User: The target is RNA 2',3'-cyclic phosphodiesterase from unclassified Candidatus Micrarchaeota.

Target sequence: MHLWFGEASPMRLFIGMQIGKSMINGYDELSGELARIDWVKPIQPNQMHLTLKFIGDYPDEKVPELAESLAAVKFSGFMLRLQGIGVFPDVERARIVWIGCKSAELAALAKKIAAATKGTGDEREFSGHLTIGRIKTIKDKNQMITLLSRYGARQFGEVNVGSFELVKSTLTNDGAIYATVRKFDSHDG

Starting minibinder: MKRKFRYPVMVYEPLDPENAEEAEKKIEEIFDTLGGDDAASVAEALQEARKYFRITEREEEVEE

Folding the sequences together gives this model.
Amino acid sequence: MHLWFGEASPMRLFIGMQIGKSMINGYDELSGELARIDWVKPIQPNQMHLTLKFIGDYPDEKVPELAESLAAVKFSGFMLRLQGIGVFPDVERARIVWIGCKSAELAALAKKIAAATKGTGDEREFSGHLTIGRIKTIKDKNQMITLLSRYGARQFGEVNVGSFELVKSTLTNDGAIYATVRKFDSHDG
Amino acid sequence: MKRKFRYPVMVYEPLDPENAEEAEKKIEEIFDTLGGDDAASVAEALQEARKYFRITEREEEVEE
Repeated sequence: MHLWFGEASPMRLFIGMQIGKSMINGYDELSGELARIDWVKPIQPNQMHLTLKFIGDYPDEKVPELAESLAAVKFSGFMLRLQGIGVFPDVERARIVWIGCKSAELAALAKKIAAATKGTGDEREFSGHLTIGRIKTIKDKNQMITLLSRYGARQFGEVNVGSFELVKSTLTNDGAIYATVRKFDSHDG
Repeated sequence: MKRKFRYPVMVYEPLDPENAEEAEKKIEEIFDTLGGDDAASVAEALQEARKYFRITEREEEVEE
């Protein structure tokens, strides 16, 4: 049994990569449009991440072992196209707004990460997306349709994927704080 | 006359069609009870939703 204050707390972990606003062509225009929709809360630019796997609470003492499993993942760098925006679940009940980043290379990397982290988180299908906004309750379907019409096929640029990170998330009253536990670089071949 | 445009969607289908209505209520519950407002919390929500739905990505075409 643990000391009343002395056991290492679990870490809330995910595996992903940060996509900074400077990597997104036209981000200021899009962010401004989102900010004008008063029932959409934009994701803070320093918290925009492409999540490859959400792990959740994980024993702190096992994190070095997890990191070693991830270090064995081999992949070559690739370019990832950021294109279009979408919502989930649908236009009538949208809860998130995201930029599309569907990619065979990204899906293959996610699959290798899932294999290396078997028994943690969810091993189900990967969905390539970059969350840019949250919605508690949609207030105007026509505003959402207009946004999707304007940006649905918009090209937001390309990002070089040369690494992924194991990230600790700490939820605070002022939002989430992310700390990189370890970064894993692509193999140079 | 009308303009077509394409956008990416996450298509979601209940894993158990006989309980589709309950599955839809789970989506609302999951997003209503998120512990955070950040991208990682959204990823957690989508992961939880996959217990009730198969979620896949595609593009849809619509007319304005």

Advisor: Every structure and binding outcome here is a prediction, with no experimental measurement behind it.

User: Classify the binder mutant with proline in place of Asp37, tyrosine in place of Asp38 and leucine in place of Glu44 as affinity-enhancing, affinity-reducing or neutral.

Advisor: Strongly affinity-reducing, as predicted, with no reliable binding pose. In the starting design, Asp37 forms salt bridges with target Lys41 and Arg134, Asp38 hydrogen-bonds to target Tyr178, and Glu44 pairs with target Arg12. Removing these acids together probably leaves a basic surface without partners.

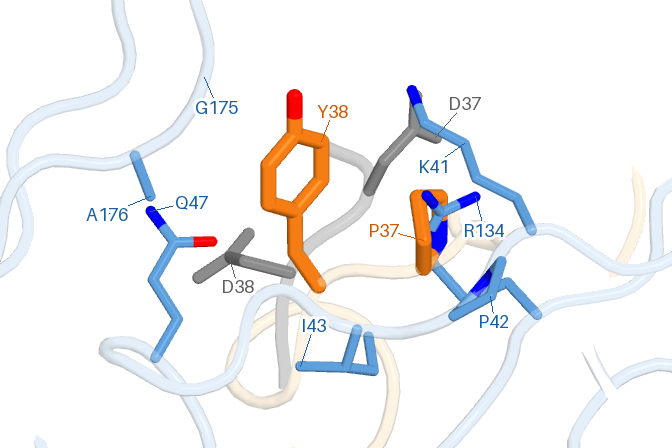
Tyrosine in place of Asp38 and proline in place of Asp37, overlaid on the earlier pose near target Lys41, Gln47 and Arg134, with old side chains gray, new ones orange and target residues blue. Dashes in these pictures mark polar contacts in a single prediction; the text counts only contacts that most of the models share.

User: Would you expect tyrosine in place of Met10, tryptophan in place of Glu24 and lysine in place of Arg50 to help the binder engage?

Advisor: No, they are predicted to hinder engagement. Tyr10 gains a hydrogen bond to target Ser127 but gives up methionine's packing against target Trp98 and His129. Trp24 loses the salt bridge to target Arg93, and Lys50 trades target Arg124 and Ser127 for the Glu125 backbone. Any of these could contribute.

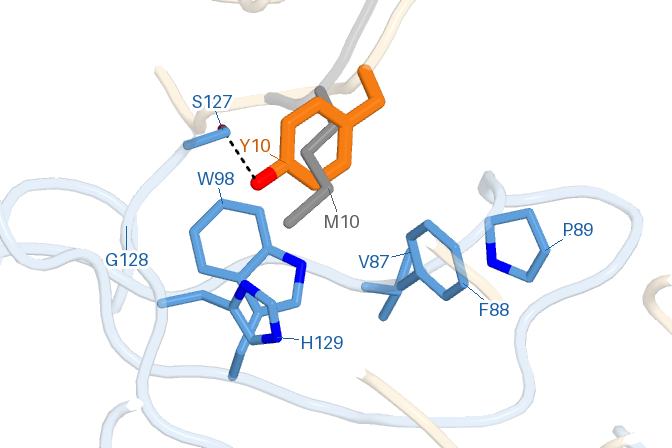
Tyrosine in place of Met10, near target Phe88, Trp98, Ser127 and His129.

User: Assume only tryptophan in place of Glu24 is introduced. Is binding predicted to drop?

Advisor: Yes, it's predicted to drop. The ring rests against target Arg93 where glutamate formed a salt bridge, and binder Tyr12 loses its hydrogen bonds to target Asp90 and Arg93. The bulk may disturb this polar corner.

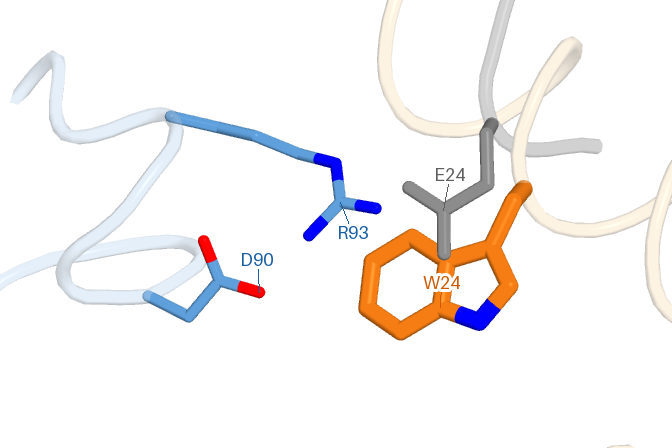
Tryptophan in place of Glu24, beside target Asp90 and Arg93.

User: How would you classify tryptophan in place of Phe31, glutamine in place of Glu44 and arginine in place of Gln47?

Advisor: Affinity-reducing, by prediction. Trp31 keeps target Phe88 and Arg95 and adds Ile96, but Gln44 reduces the salt bridge with target Arg12 to a hydrogen bond. Arg47 shifts its hydrogen bond from the backbone of target Asp122 to that of Ile55. No single cause can be isolated.

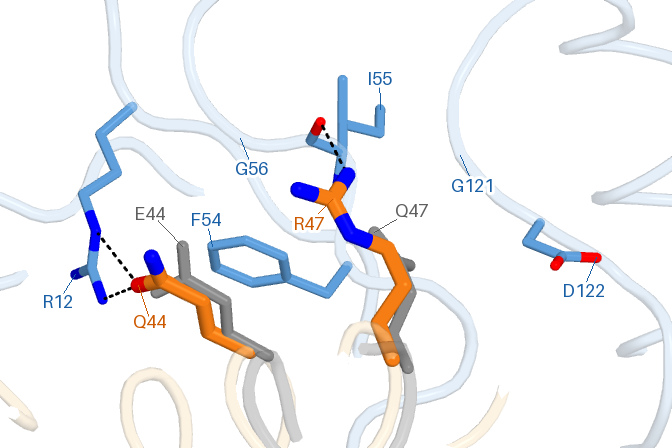
Arginine in place of Gln47 and glutamine in place of Glu44, near target Arg12, Phe54, Ile55 and Asp122.

User: Should glycine in place of Pro8 and leucine in place of Met10 help?

Advisor: No, the predicted binding is weaker. Both new residues make backbone hydrogen bonds with target Val87, but proline's packing on target Gly84, Ile85 and Trp98 disappears, as does methionine's on target His129. Lost packing and glycine's flexibility may outweigh the strand pairing.

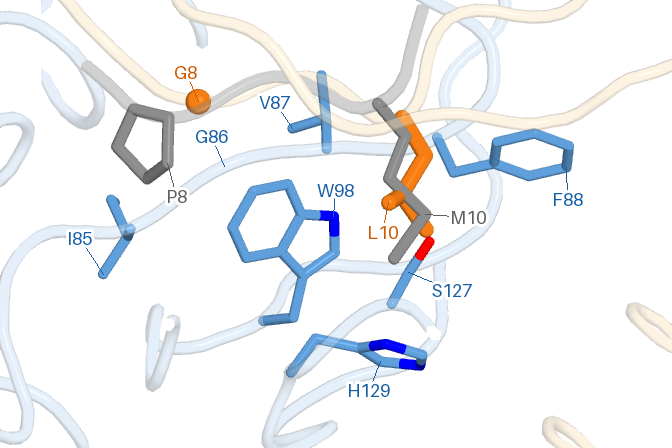
Leucine in place of Met10 and glycine in place of Pro8, along target Ile85, Val87, Phe88 and Trp98.

User: With valine in place of Ile27, lysine in place of Ala40 and aspartate in place of Glu57, does predicted binding fall?

Advisor: Yes, it's predicted to fall sharply, leaving no dependable pose. Originally Ile27 touches target Phe88 and Pro89, Glu57 meets target Ser127 and Gly128, and Ala40 nestles against target Phe14 and Tyr178. A long, charged lysine plausibly fits that last spot poorly, though it isn't tested alone.

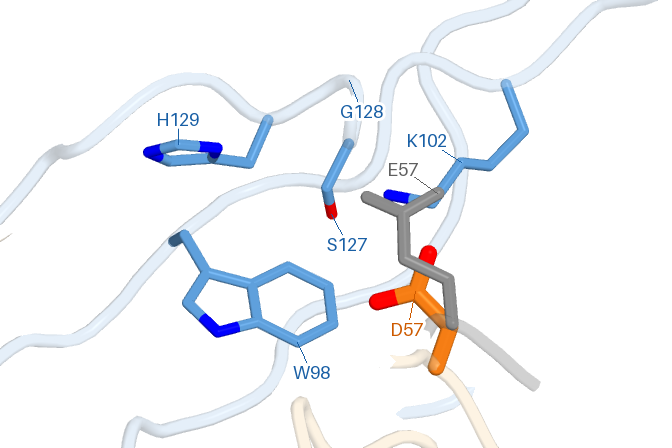
Aspartate in place of Glu57, near target Trp98, Lys102, Ser127 and Gly128.

User: Classify threonine in place of Glu24, isoleucine in place of Leu46 and leucine in place of Ile55.

Advisor: Computed to be affinity-reducing. Thr24 touches target Arg93 without a salt bridge, Ile46 moves from target Phe88 to Ile96, and Leu55 stays on Phe88. Binder Phe5 also slips off target Leu148 and Ser149. The cost may be shared among the substitutions.

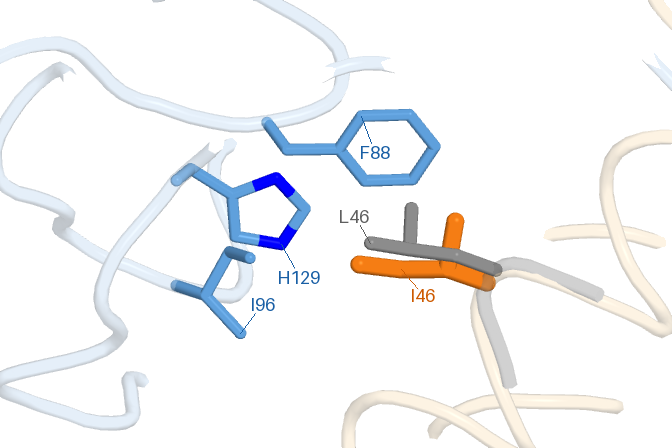
Isoleucine in place of Leu46, near target Phe88, Ile96 and His129.

User: Would valine in place of Tyr7, serine in place of Ala39 and leucine in place of Ala49 help engagement?

Advisor: Yes, they are predicted to help, and this mutant becomes the running best. Where Ala39 only grazed the target, serine's hydroxyl bonds to the backbone of target Gln47 and His49. Leu49 reaches target Phe88, which alanine did not, while Val7 trades target Leu148 for Ala153. The new hydrogen bonds and hydrophobic contact are both plausible contributors.

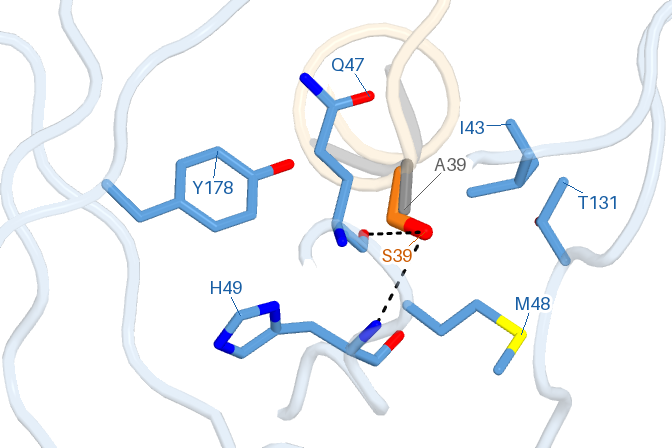
Serine in place of Ala39, near target Gln47, Met48 and His49.

User: Assume the running best takes tryptophan in place of Tyr12. Is a drop predicted?

Advisor: Yes, a drop is predicted. Tryptophan still lies against target Phe88 and Pro89 but loses tyrosine's hydrogen bond to target Arg93, and contacts shift along the binder's first strand. The smaller, hydroxyl-bearing ring seems to suit this partly polar edge better.

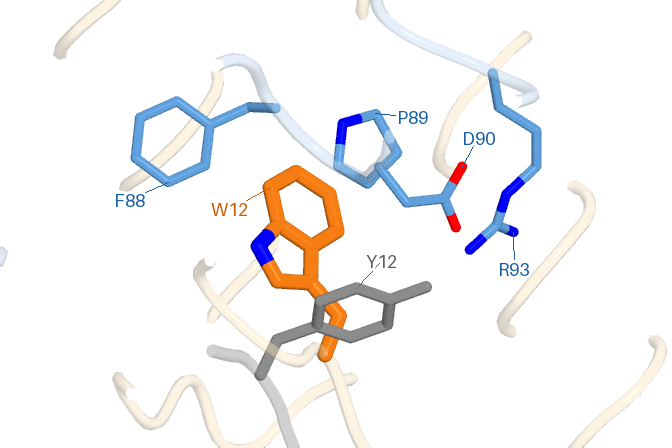
Tryptophan in place of Tyr12, beside target Phe88, Pro89, Asp90 and Arg93.

User: Is aspartate in place of Glu24 enhancing, reducing or neutral?

Advisor: Neutral in the prediction, so the running best stands. The shorter acid still forms the salt bridge with target Arg93, and binder Tyr12 regains a hydrogen bond to target Asp90 without evident benefit.

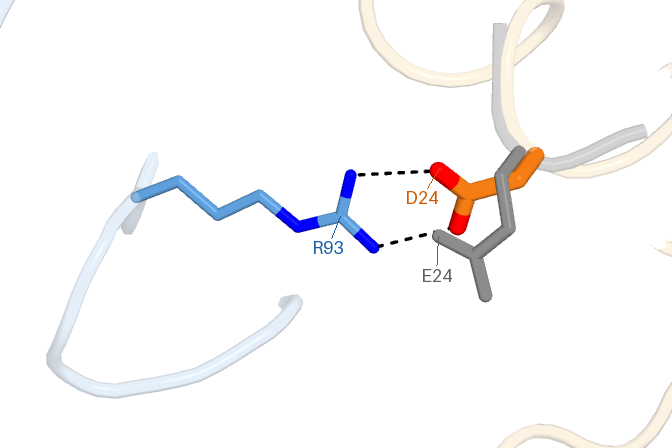
Aspartate in place of Glu24, beside target Arg93.

User: Would you expect alanine in place of Arg6 to help?

Advisor: No, predicted engagement is about the same, and it isn't kept. Either residue only brushes target Gln83, Gly152 and Ala153, so this side chain probably contributes little.

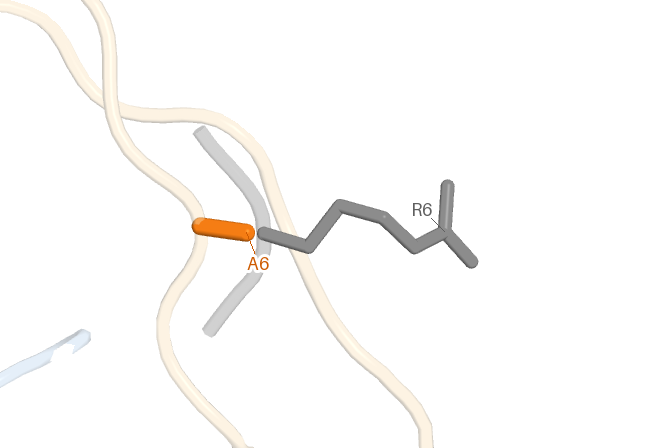
Alanine in place of Arg6, with no target residue close enough to draw.

User: Suppose we introduce tryptophan in place of Phe31 and alanine in place of Ser39. Does predicted binding drop?

Advisor: Yes, it's predicted to drop. Trp31 keeps phenylalanine's contacts and adds target Pro89, but Ala39 has no hydroxyl for the backbone of target Gln47 and His49. That loss is a plausible cause, although the earlier mutant carrying Trp31 also fares worse.

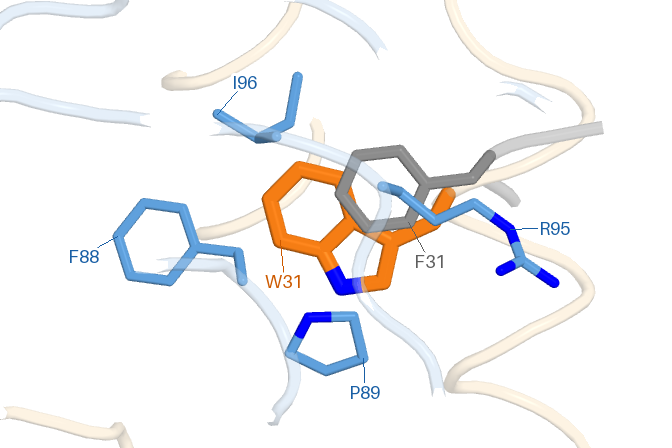
Tryptophan in place of Phe31, among target Phe88, Pro89, Arg95 and Ile96.

User: Classify methionine in place of Ala40 together with lysine in place of Arg50.

Advisor: Predicted to be strongly affinity-reducing. Met40 loses alanine's contacts with target Phe14 and Tyr178, making a backbone hydrogen bond to target Arg134 instead. Lys50 gains a salt bridge with target Asp122, but loses hydrogen bonds to target Glu125 and Ser127 and puts its charge near target Arg124. Both mutants that enlarge Ala40 suffer badly, suggesting limited room there.

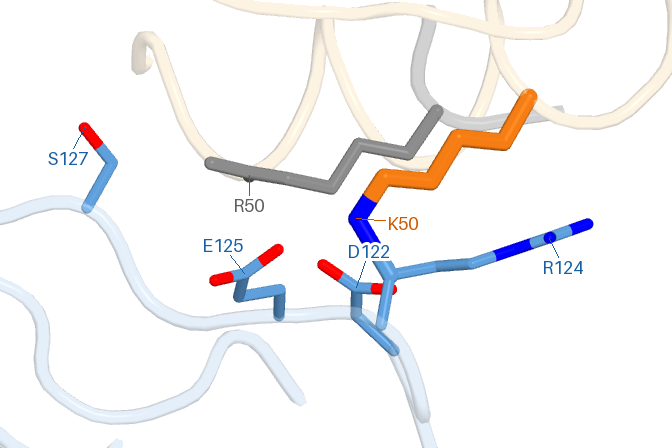
Lysine in place of Arg50, near target Asp122, Arg124, Glu125 and Ser127.

User: Might glutamate in place of Pro8, lysine in place of Glu24 and lysine in place of Asp38 help engagement?

Advisor: No, they are predicted to hinder it severely, and no credible pose emerges. In the running best, Pro8 sits against target Ile85 and Trp98, Glu24 pairs with target Arg93, and Asp38 bonds to target Tyr178. A charge on that hydrophobic patch, or a reversed charge near the target's basic residues, could be responsible.

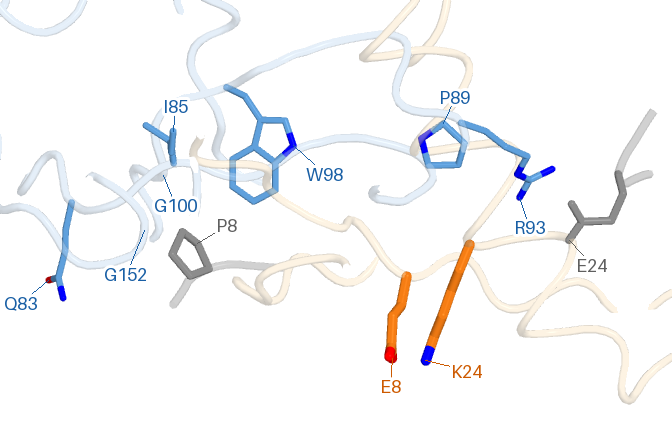
Glutamate in place of Pro8 and lysine in place of Glu24, overlaid on the earlier pose near target Ile85, Arg93 and Trp98.

User: Assume isoleucine in place of Leu15 and aspartate in place of Glu57. Is binding predicted to drop?

Advisor: No, it's predicted to stay level, and the running best is unchanged. Binder position 15 has no lasting target contact either way. Asp57 loses target Trp98 but still hydrogen-bonds to the target's Gly128 backbone and adds a bond to Ser127. This suggests Asp57 isn't the main problem in the earlier mutant with Lys40.

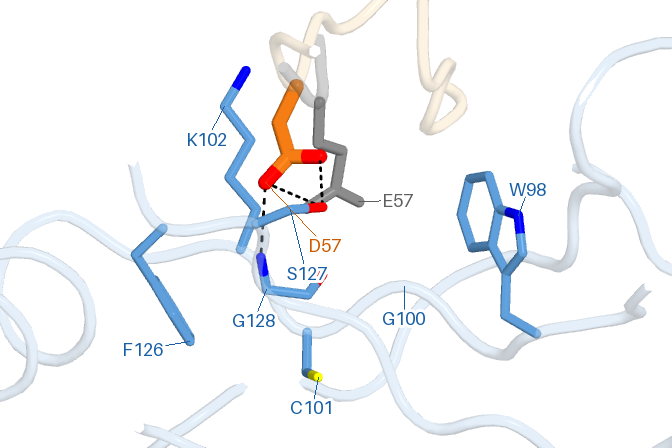
Aspartate in place of Glu57, near target Trp98, Lys102, Ser127 and Gly128.

User: How would you class lysine in place of Glu24, alanine in place of Phe31 and glutamine in place of Glu44?

Advisor: Neutral by prediction, so none is carried forward. The salt bridges to target Arg93 and Arg12 vanish, and Ala31 touches target Pro89 instead of Phe88, Arg95 and Ile96. Binder Phe5 gains target Ile145, Leu148 and Ser149, but the contacts don't clearly explain the tolerance. Apparently neither salt bridge nor the ring at position 31 is indispensable.

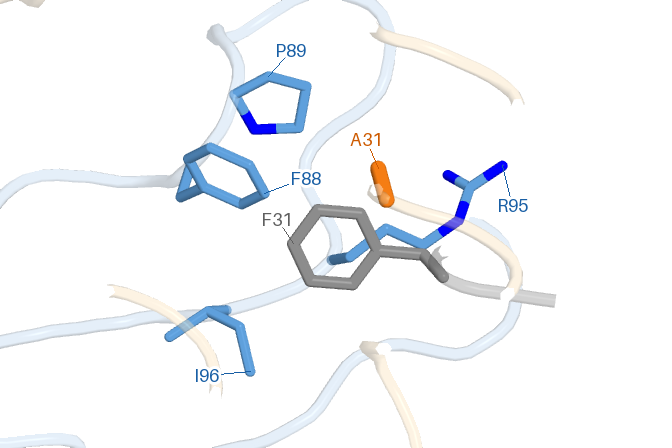
Alanine in place of Phe31, near target Phe88, Pro89, Arg95 and Ile96.

User: Would you expect serine in place of Val11 and isoleucine in place of Leu34 to help?

Advisor: Yes, they should help, according to the prediction, and this becomes the running best. Neither residue at binder position 11 holds a steady target contact here. Where Leu34 only skimmed target Arg134, Ile34 bonds to it through the backbone, as do binder Phe31 and Gly35. The loop may be better seated, though neither substitution is isolated.

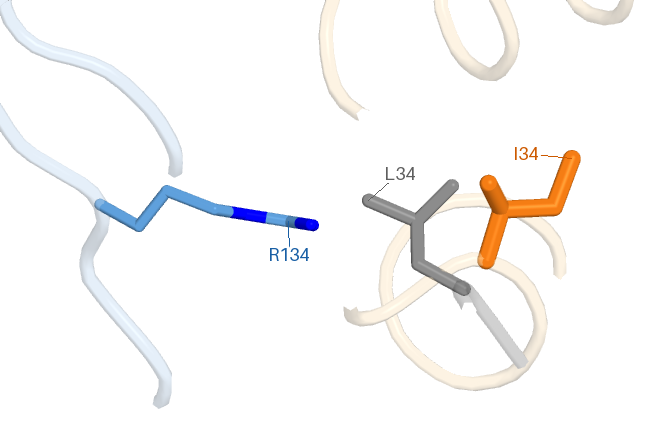
Isoleucine in place of Leu34, beside target Arg134.

User: Assume alanine in place of Phe53. Is binding predicted to drop?

Advisor: No, it's predicted to rise, making this the running best. Neither residue stays in contact with the target, so the effect is presumably indirect. The binder's first strand shifts, moving Phe5 from target Ala153 onto Ile145, Leu148 and Ser149. Similar shifts occur in mutants that fare worse, so the contacts don't explain the gain.

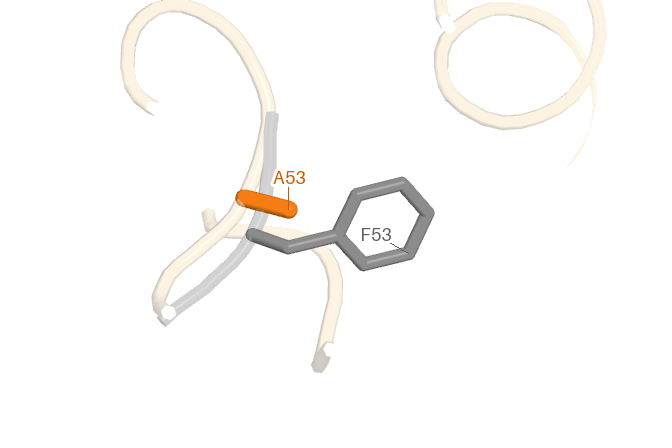
Alanine in place of Phe53, with no target residue close enough to draw.

User: Which design is best overall, and what does this target want?

Advisor: That last mutant, predicted to bind far better than the start. It carries Val7, Ser11, Ile34, Ser39, Leu49 and Ala53.

Final sequence: MKRKFRVPVMSYEPLDPENAEEAEKKIEEIFDTIGGDDSASVAEALQELRKYARITEREEEVEE

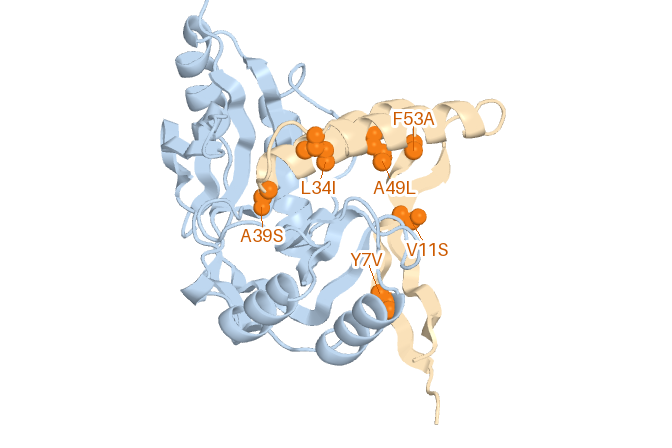
The final complex, with the target pale blue, the binder pale orange and side chains that differ from the start as orange spheres.

The predictions favor hydrophobic cover for target Phe88 and Trp98, supplied by binder Pro8, Met10, Tyr12, Phe31, Leu46 and Leu49, with the binder's first strand pairing with target Val87. They also favor a close-fitting loop and helix start: acidic Asp37 against target Lys41 and Arg134, Asp38 bonded to target Tyr178, a small hydroxyl at position 39 for the backbone of target Gln47 and His49, and tiny Ala40 against target Phe14 and Tyr178. Much of this rests on combined substitutions, so individual contributions remain uncertain.

Binder positions 6 and 15 appear tolerant, and either acid serves at 24 and 57. The predictions argue against tryptophan at binder positions 12 and 24 and, less directly, against tryptophan at 31, replacing Pro8 or Arg50, removing the acids at 37 and 38, or putting a long side chain at 40.